Editing an antibody against an ACT domain-containing protein

The target was an ACT domain-containing protein from Eubacteriales: MAIRQVSVFVENRPGKLHETLKMIADSGLNIRALSIAETKDFGILRLITSDTPKTIEVLSKESIINTTTVIAAKLEDRVGALCYVLDFLAQAEVNIEYIYAFTASEDFGAYVVIRVDDAQKAEEVLKAHNIPTLCEDDIKDI

The starting antibody Fv, with its heavy (H:) and light (L:) chains each numbered sequentially: VH: EVQLVESGGGLIQPGGSLRLSCAASGLTLSSNWMHWVRQAPGKGLEWVSVLYTSGNADYADSVKGRFTISRNNSKNTLYLQMNSLRAEDTAIYYCARLARGGLDSWGQGTLVTVSS VL: DIQMTQSPSSVSASVGDRVTITCRASQGDSNYVAWYQQKPGKAPQLLIYATYLLESGVPPRFSGSGSGTDFTLTITSLQPEDFASYYCQQVDEGLRLTFGGGTKVEIK

Co-folded model of the target and the binder:
């Protein structure tokens, strides 16, 4: 099962990103992965946290947010590991929109967050090639 | 208290130009995502333009190249420069602030009528 | 671009009735929607943001729901002041807005 990313639109102003991250921290939420996609007109903070419903509740009060389906796929720590995973998706004609790193501990292993045009197809492809993926329950207690 | 007051509407012939103003109080334009939204008589709401806090802008396809949104920070006033006006631009024009995914503050609107 | 299809275009109802208005986005898997009320001769007013959160001062008889591409505004006991036009709206990743076509709620 794919996981939900929360996207937060932030003004391009000093301190706004910090205010948003502070809101998350003050709510007792742990950030499992993040990425910042920035245009010169505004930023998009992409988040995976320990509690997606609570993240939505907290941020919706003050911020423009959206949620998006993404896949967290395991990477072996060796040369070409990411290319190996992406080759399977490419062969299946799954378009990759963006990728960012998961903040995992050494015990948990390395994962990447992948946004694709067809999450169900991507999950099936990765499962068929024995590439582990995370579900929402996995990210609660990492 | 946020107040947005539009002005500058009126009757203009096709091909003409008008500049709309939106005077703001209770908010700082350079810190907010500001929009123009229009409503043709008896019709629904149509998004026109956004001015980002950076000072850059985006526009609906129907007005791109003809309309320019801008602001004067010292006067805390938003503008819509409308050139090459057409009959289909006839509408009430509202300025509004985008917050939390919705337009939470609106002006009263100013009417622009484009006819010969 | 995302299209917002709003229905019905009008509804005749009596005071006390339950009224349901729907919006469908042409694409997206977790869009968030705002709802507006507009009385004749007045600017629109925000009722609901983030699909289900009531703007300050909005009576609890208004509620929003939905997910994915399908969104609903419900008035659970229609009052005389609720006869108005209603619009849904979403915001895209460029902060551009798209409105539904509107629903006029009229007294029977």
């Amino acid at each position: 099962m794919a996981i939900r990313q929360v996207s937060v639109f932030v003004e391009n102003r000093p301190g706004k990103l910090h205010e948003t991250l502070k809101m998350i921290a003050d709510s007792g939420l742990n950030i499992r992965a993040l990425s910042i996609a920035e245009t010169k007109d505004f930023g998009i903070l992409r988040l995976i946290t320990s509690d997606t419903p609570k993240t939505i509740e907290v941020l919706s009060k003050e911020s423009i947010i959206n949620t998006t389906t993404v896949i967290a796929a395991k990477l072996e720590d060796r040369v070409g590991a990411l290319c190996y995973v992406l080759d399977f998706l490419a062969q299946a004609e799954v378009n990759i929109e963006y990728i960012y790193a998961f903040t995992a501990s050494e015990d948990f292993g390395a994962y990447v967050v992948i946004r694709v045009d067809d999450a169900q197809k991507a999950e099936e492809v990765l499962k068929a090639h024995n590439i582990p993926t995370l579900c929402e329950d996995d990210i609660k207690d990492i | 208290e946020v107040q947005l007051v539009e002005s500058g509407g009126g009757l203009i012939q096709p091909g003409g130009s008008l500049r709309l103003s939106c005077a703001a109080s209770g908010l700082t334009l350079s810190s907010n995502w500001m929009h123009w939204v229009r409503q043709a008589p008896g019709k629904g709401l149509e998004w026109v333009s956004v001015l980002y806090t950076s000072g850059n802008a985006d526009y609906a396809d129907s007005v791109k190249g003809r309309f320019t949104i801008s602001r004067n920070n010292s006067k805390n006033t938003l503008y819509l420069q409308m050139n090459s006006l057409r009959a289909e631009d006839t509408a009430i024009y509202y300025c509004a602030r985008l917050a939390r995914g919705g337009l939470d503050s609106w002006g009263q609107g100013t009417l622009v009528t484009v006819s010969s | 671009d995302i299209q917002m299809t709003q229905s019905p275009s009008s509804v005749s109802a009596s005071v006390g009735d339950r009224v349901t208005i729907t919006c469908r986005a042409s694409q997206g898997d977790s869009n968030y929607v705002a709802w507006y009320q507009q009385k004749p001769g007045k600017a629109p007013q925000l009722l609901i943001y983030a699909t289900y959160l009531l703007e300050s001062g909005v009576p609890p008889r208004f509620s929003g729901s939905g997910s994915g591409t399908d969104f609903t505004l419900t008035i659970t006991s229609l009052q005389p002041e609720d006869f108005a036009s209603y619009y849904c709206q979403q915001v895209d990743e460029g902060l551009r807005l798209t409105f539904g076509g509107g629903t006029k709620v009229e007294i029977k």

All structures and outcomes here were computed by a predictive model, not measured.

The first variant made the edit H:T53N in CDR-H2, where the threonine rested against the target's Glu11 (target residues carry no prefix). Its predicted association with the target was on par with that of the starting design, which remained the baseline. Asparagine lay against Glu11 too, so one small polar side chain seemed to stand in for another.

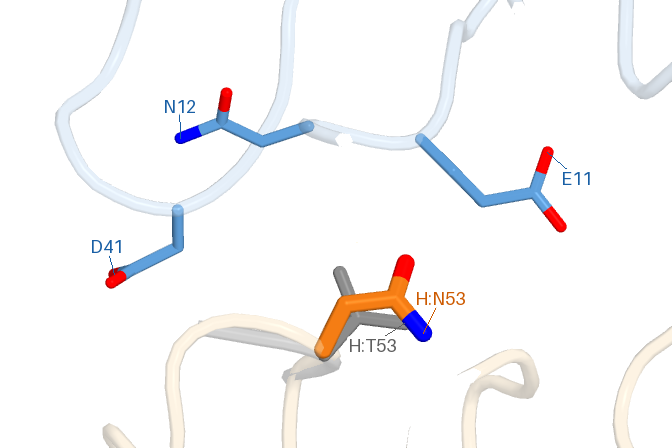
H:T53N near Glu11, Asn12 and Asp41, with the old side chain in gray, the new one in orange and the target's residues in blue. Dashes in these pictures mark polar contacts in a single prediction; the text counts only contacts that most of the models share.

H:W33R replaced a CDR-H1 tryptophan that touched Phe9, Val10, Glu11, Phe42 and Ile64. In the model, this left the antibody worse at binding, and the tryptophan stayed. The arginine could not be placed reliably. Probably a flexible, charged side chain was a poor substitute for a broad ring on this mostly hydrophobic patch, even with Glu11 nearby.

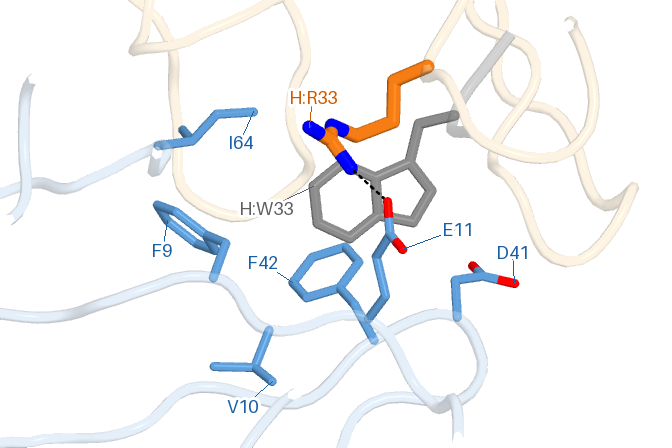
H:W33R with the target's Phe9, Val10, Glu11, Phe42 and Ile64.

L:L95K changed a CDR-L3 leucine that sat against Phe9 and Phe42. The model said this greatly weakened the interface, and the edit was dropped. There was no trustworthy pose to inspect, but a likely cause was the cost of taking lysine's charge out of water where leucine had supplied a nonpolar surface.

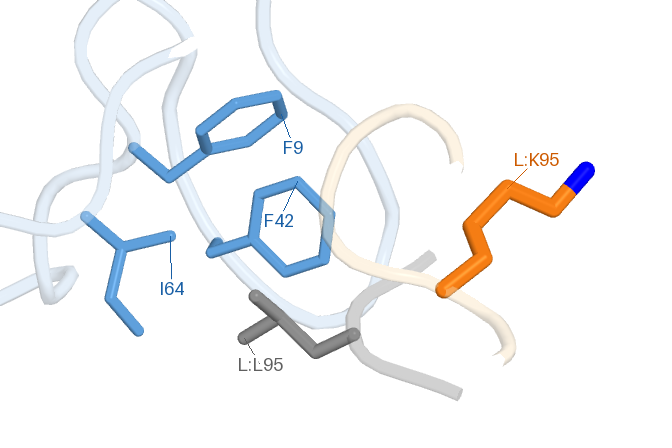
L:L95K beside the target's Phe9, Phe42 and Ile64.

In CDR-L1, L:S30D replaced a serine that touched Thr67 and hydrogen-bonded to it. Predicted affinity improved, and this variant became the baseline. The aspartate stayed against Thr67 without the hydrogen bond, while L:Tyr49 picked up a contact with Lys61. These small shifts did not clearly explain the gain.

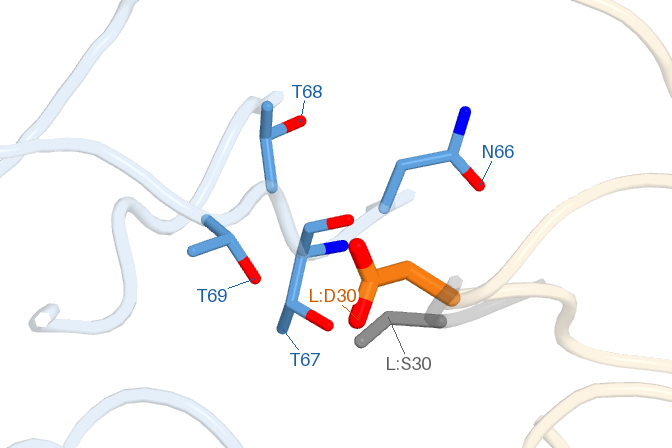
L:S30D alongside the target's Asn66, Thr67, Thr68 and Thr69.

The next variant combined L:Y32L in CDR-L1 with L:E93N in CDR-L3. The tyrosine had lain on Asn66 and Thr67, and the glutamate on Phe9. With both applied, binding was predicted to be enhanced, and both were carried forward.

L:Leu32 kept the tyrosine's partners, added Ile65 and hydrogen-bonded to Asn66 through its backbone, whereas L:Asn93 only grazed Phe9 and its surroundings. Nearby, the L:Asp30 backbone gained a bond to Thr67, though some other contacts lapsed, including that of H:Trp33 with Phe42. Leucine may have let the loop settle closer to the target's strand, or removing a charge beside Phe9 may have helped. Neither edit was tested alone.

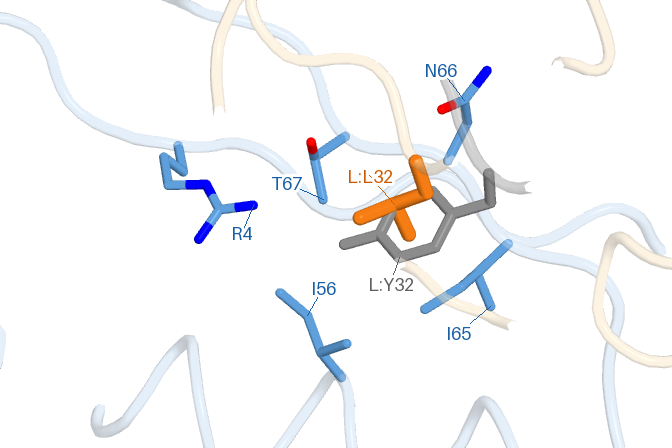
L:Y32L among the target's Ile56, Ile65, Asn66 and Thr67.

H:G101D put a side chain on a CDR-H3 glycine that had only brushed Ile64. For the antibody carrying it, computed association was level with the baseline, so glycine stayed. The aspartate hydrogen-bonded to Ser60 and the Ile65 backbone and pressed against Ile64 and Ile65. Meanwhile, L:Asp29 lost a bond to the Thr69 backbone, and L:Leu95 lost touch with Ile64. Those losses, or the cost of partly burying a charge, may have cancelled the gains.

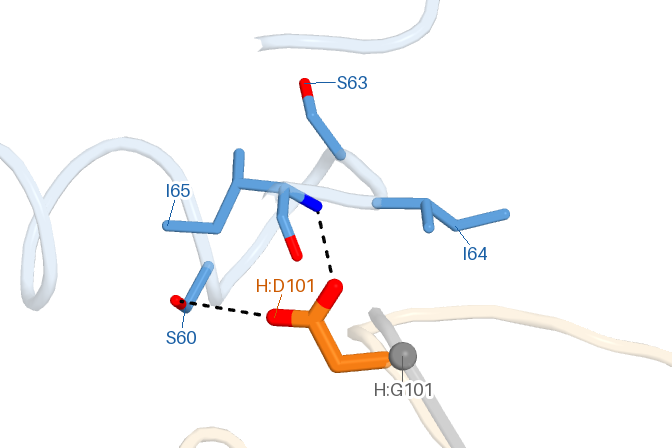
H:G101D near the target's Ser60, Ser63, Ile64 and Ile65.

L:V91F enlarged a CDR-L3 valine whose backbone had hydrogen-bonded to Asn66. In the model, the antibody appeared better at binding, and the edit joined the baseline. The phenylalanine reached Ile64, plausibly covering hydrophobic surface that valine was too short to meet. CDR-L1 also rearranged its hydrogen bonds, with L:Asp29 trading Thr69 for Thr68 and the L:Asp30 backbone engaging Arg4, so part of the benefit may have been indirect.

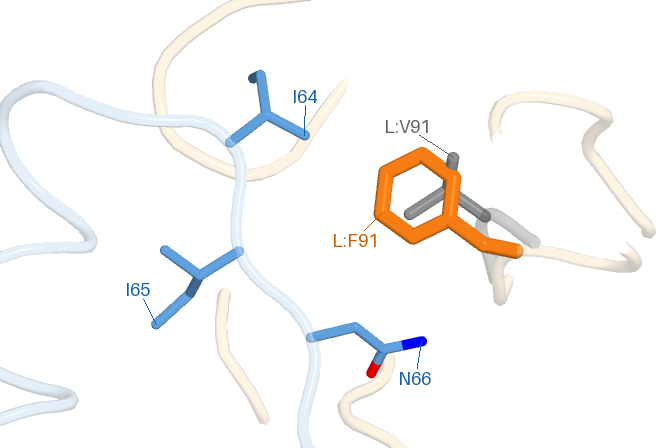
L:V91F beside the target's Ile64, Ile65 and Asn66.

L:N31G removed a CDR-L1 side chain that had leaned on Asn66. The model indicated a stronger interface, making this the new baseline. Glycine made only glancing contact with Arg4, Asn66 and Thr67, so the contacts did not account for the result. Extra backbone freedom was one possible explanation.

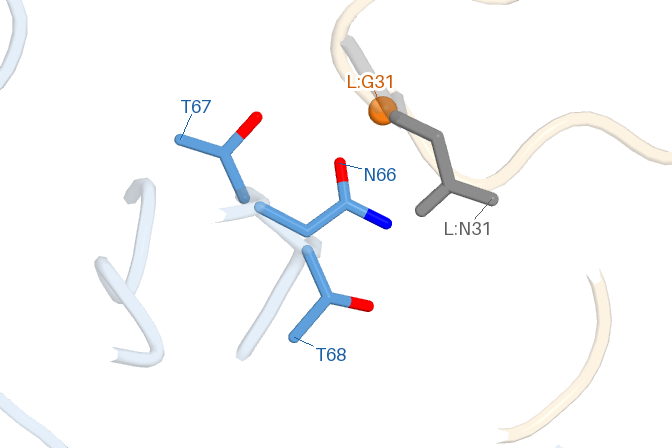
L:N31G next to the target's Asn66, Thr67 and Thr68.

One variant then replaced three glycines through H:G101T, L:G31N and L:G94Y. Each had made only faint contact: H:Gly101 with Ser60, Ser63 and Ile64, L:Gly31 with Arg4, Asn66 and Thr67, and L:Gly94 in CDR-L3 with Phe9 and Phe42. Modelled affinity improved, and all three edits were kept, undoing the previous change.

H:Thr101 hydrogen-bonded to the Ile65 backbone. The restored L:Asn31 met Asn66 again and bonded to the Thr67 backbone, while L:Tyr94 hardly reached Phe42. Elsewhere, H:Trp33 regained Phe42. The new bonds to the target's strand were a plausible source of the gain, but no single edit could be credited, and the result did not show that asparagine itself beat glycine.

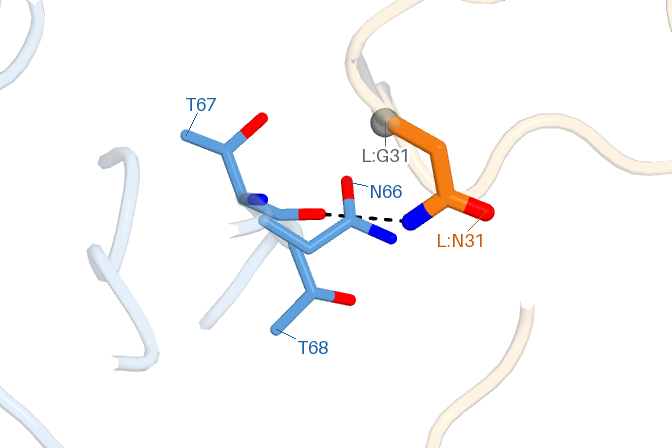
L:G31N with the target's Asn66, Thr67 and Thr68.

L:Y94T exchanged the newly added tyrosine, at the fringe of Phe42, for a smaller residue. With it applied, binding was expected to be maintained, and the baseline kept its tyrosine. Threonine skimmed Phe42 just as lightly, suggesting that the aromatic ring contributed little here.

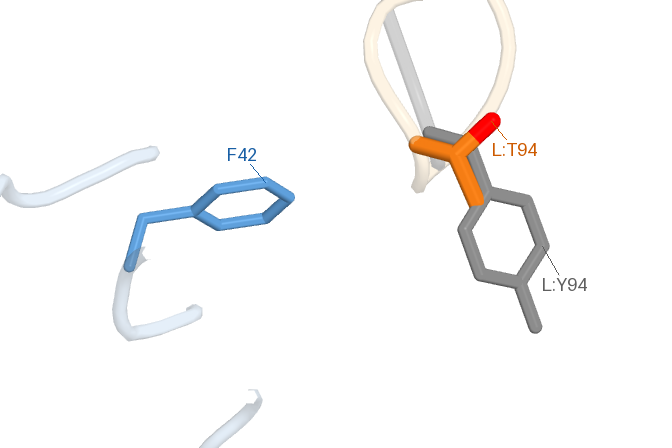
L:Y94T near the target's Phe42.

In CDR-L2, L:Y52E replaced a tyrosine that hydrogen-bonded to the backbone of Pro53, in a target helix. The variant's predicted association roughly matched the baseline's, and it was not adopted. Glutamate found no stable partner. H:Thr101 gained contacts with Ser63 and Ile65, while H:Arg100 left Ser60. The bond to Pro53 was apparently either dispensable or offset by these adjustments.

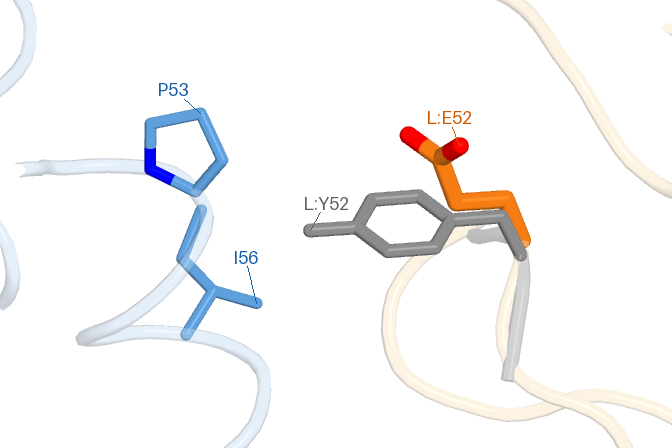
L:Y52E with the target's Pro53 and Ile56.

H:T53L and L:D30P came together. The threonine was by now in only slight contact with Glu11 and Asp41. The aspartate lay against Arg4, formed a salt bridge with it, and used its backbone to bond to Arg4 and Thr67. In the model, the pair left the antibody no better or worse at binding, and the baseline stood.

Leucine settled on Glu11 and proline on Asn66. The salt bridge disappeared, L:Asn31 lost its hold on Asn66 and Thr67, and L:Asp29 gained bonds to Thr69. The loop may have had more than one comparable way to meet the strand, though one edit could also have masked the other.

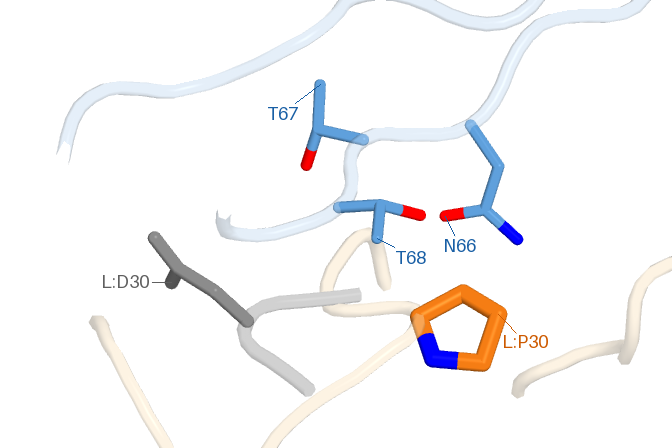
L:D30P near the target's Asn66, Thr67 and Thr68, with the old binder laid onto the new pose.

Another pair was L:G28R and L:Y52F. The CDR-L1 glycine had just grazed Thr69, and the tyrosine had bonded to the Pro53 backbone. The model said the interface was about as strong as before, and neither edit was retained. Neither new residue held a steady contact with the target. The arginine probably faced solvent, and phenylalanine, lacking tyrosine's hydroxyl, again suggested that the Pro53 bond mattered little.

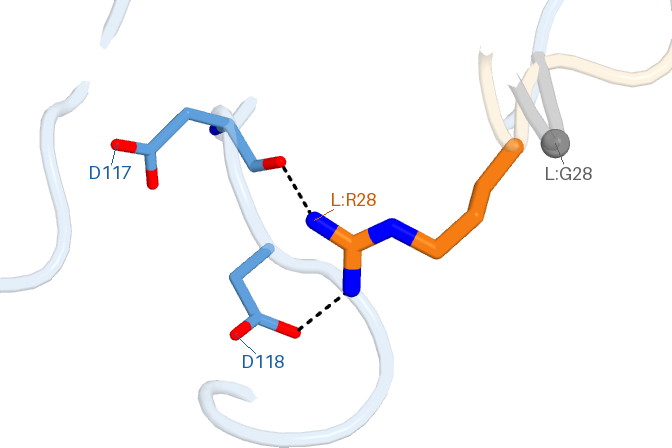
L:G28R with the target's Asp117 and Asp118.

H:T53Y placed a large ring where threonine had lightly touched Glu11 and Asp41. Computed affinity was essentially unaltered, so threonine remained. Tyrosine rested on Glu11, as asparagine and leucine had. That such different side chains behaved alike pointed to a tolerant spot at the rim of the interface.

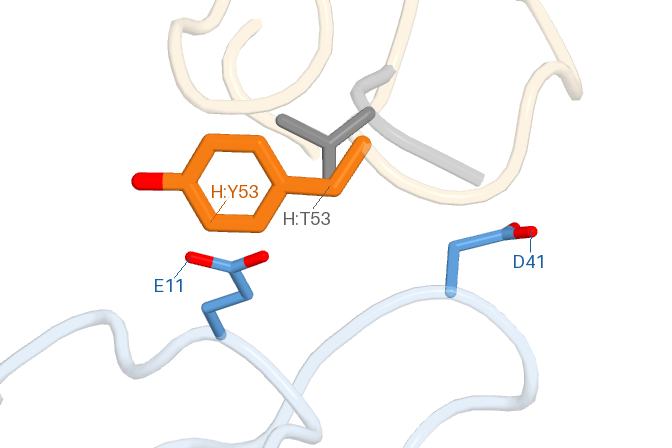
H:T53Y beside the target's Glu11 and Asp41.

Next door, H:Y52H changed a tyrosine that lay against Asp41 and Phe42. With histidine there, binding was predicted to hold steady, and the baseline was unchanged. The smaller ring kept both partners, while H:Thr53 gained contact with Glu11 and H:Trp33 lost Phe9. Either flat ring seemed able to cover this target loop.

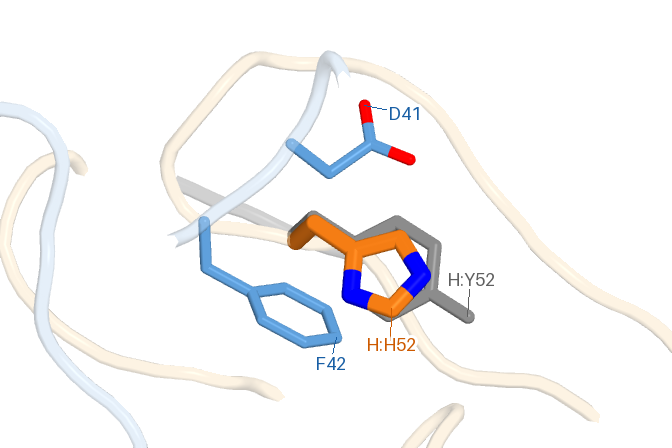
H:Y52H against the target's Asp41 and Phe42.

The best design overall carried H:G101T, L:S30D, L:Y32L, L:V91F, L:E93N and L:G94Y. It was predicted to bind far better than the starting antibody, and its interface was modelled with confidence.

Its sequence was: VH: EVQLVESGGGLIQPGGSLRLSCAASGLTLSSNWMHWVRQAPGKGLEWVSVLYTSGNADYADSVKGRFTISRNNSKNTLYLQMNSLRAEDTAIYYCARLARTGLDSWGQGTLVTVSS VL: DIQMTQSPSSVSASVGDRVTITCRASQGDDNLVAWYQQKPGKAPQLLIYATYLLESGVPPRFSGSGSGTDFTLTITSLQPEDFASYYCQQFDNYLRLTFGGGTKVEIK

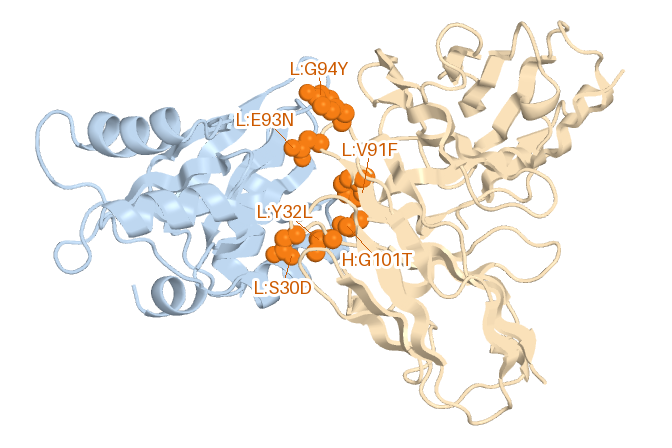
The whole final complex, with the target in pale blue, the binder in pale orange and the side chains that differ from the start as orange spheres.

Above all, the predictions favored nonpolar cover for the target's Phe9, Phe42 and Ile64. That meant aromatic rings at H:Trp33 and L:Phe91, supported by L:Leu95 and H:Leu98. Beside this patch, tyrosine or histidine served at heavy position 52, while the small polar H:Ser54 and H:Asn56, which were never varied, hydrogen-bonded to Asp41.

They also favored a close fit along the strand from Ile65 to Thr69. The best design used a compact hydrophobic residue, L:Leu32, and short polar ones, H:Thr101 and L:Asn31, that bonded to the target's backbone, although all three came from combined edits and glycine also did well at light position 31. L:Asp29 and L:Asp30 paired with Arg115 and Arg4, respectively. Aspartate was preferred to serine at light position 30, but its salt bridge did not appear essential.

The clearest thing to avoid, according to the predictions, was a positive charge in place of H:Trp33 or L:Leu95. Swaps at H:Thr53, L:Gly28, L:Tyr52 and L:Tyr94 offered little, and extra hydrogen bonds alone did not guarantee better predicted binding.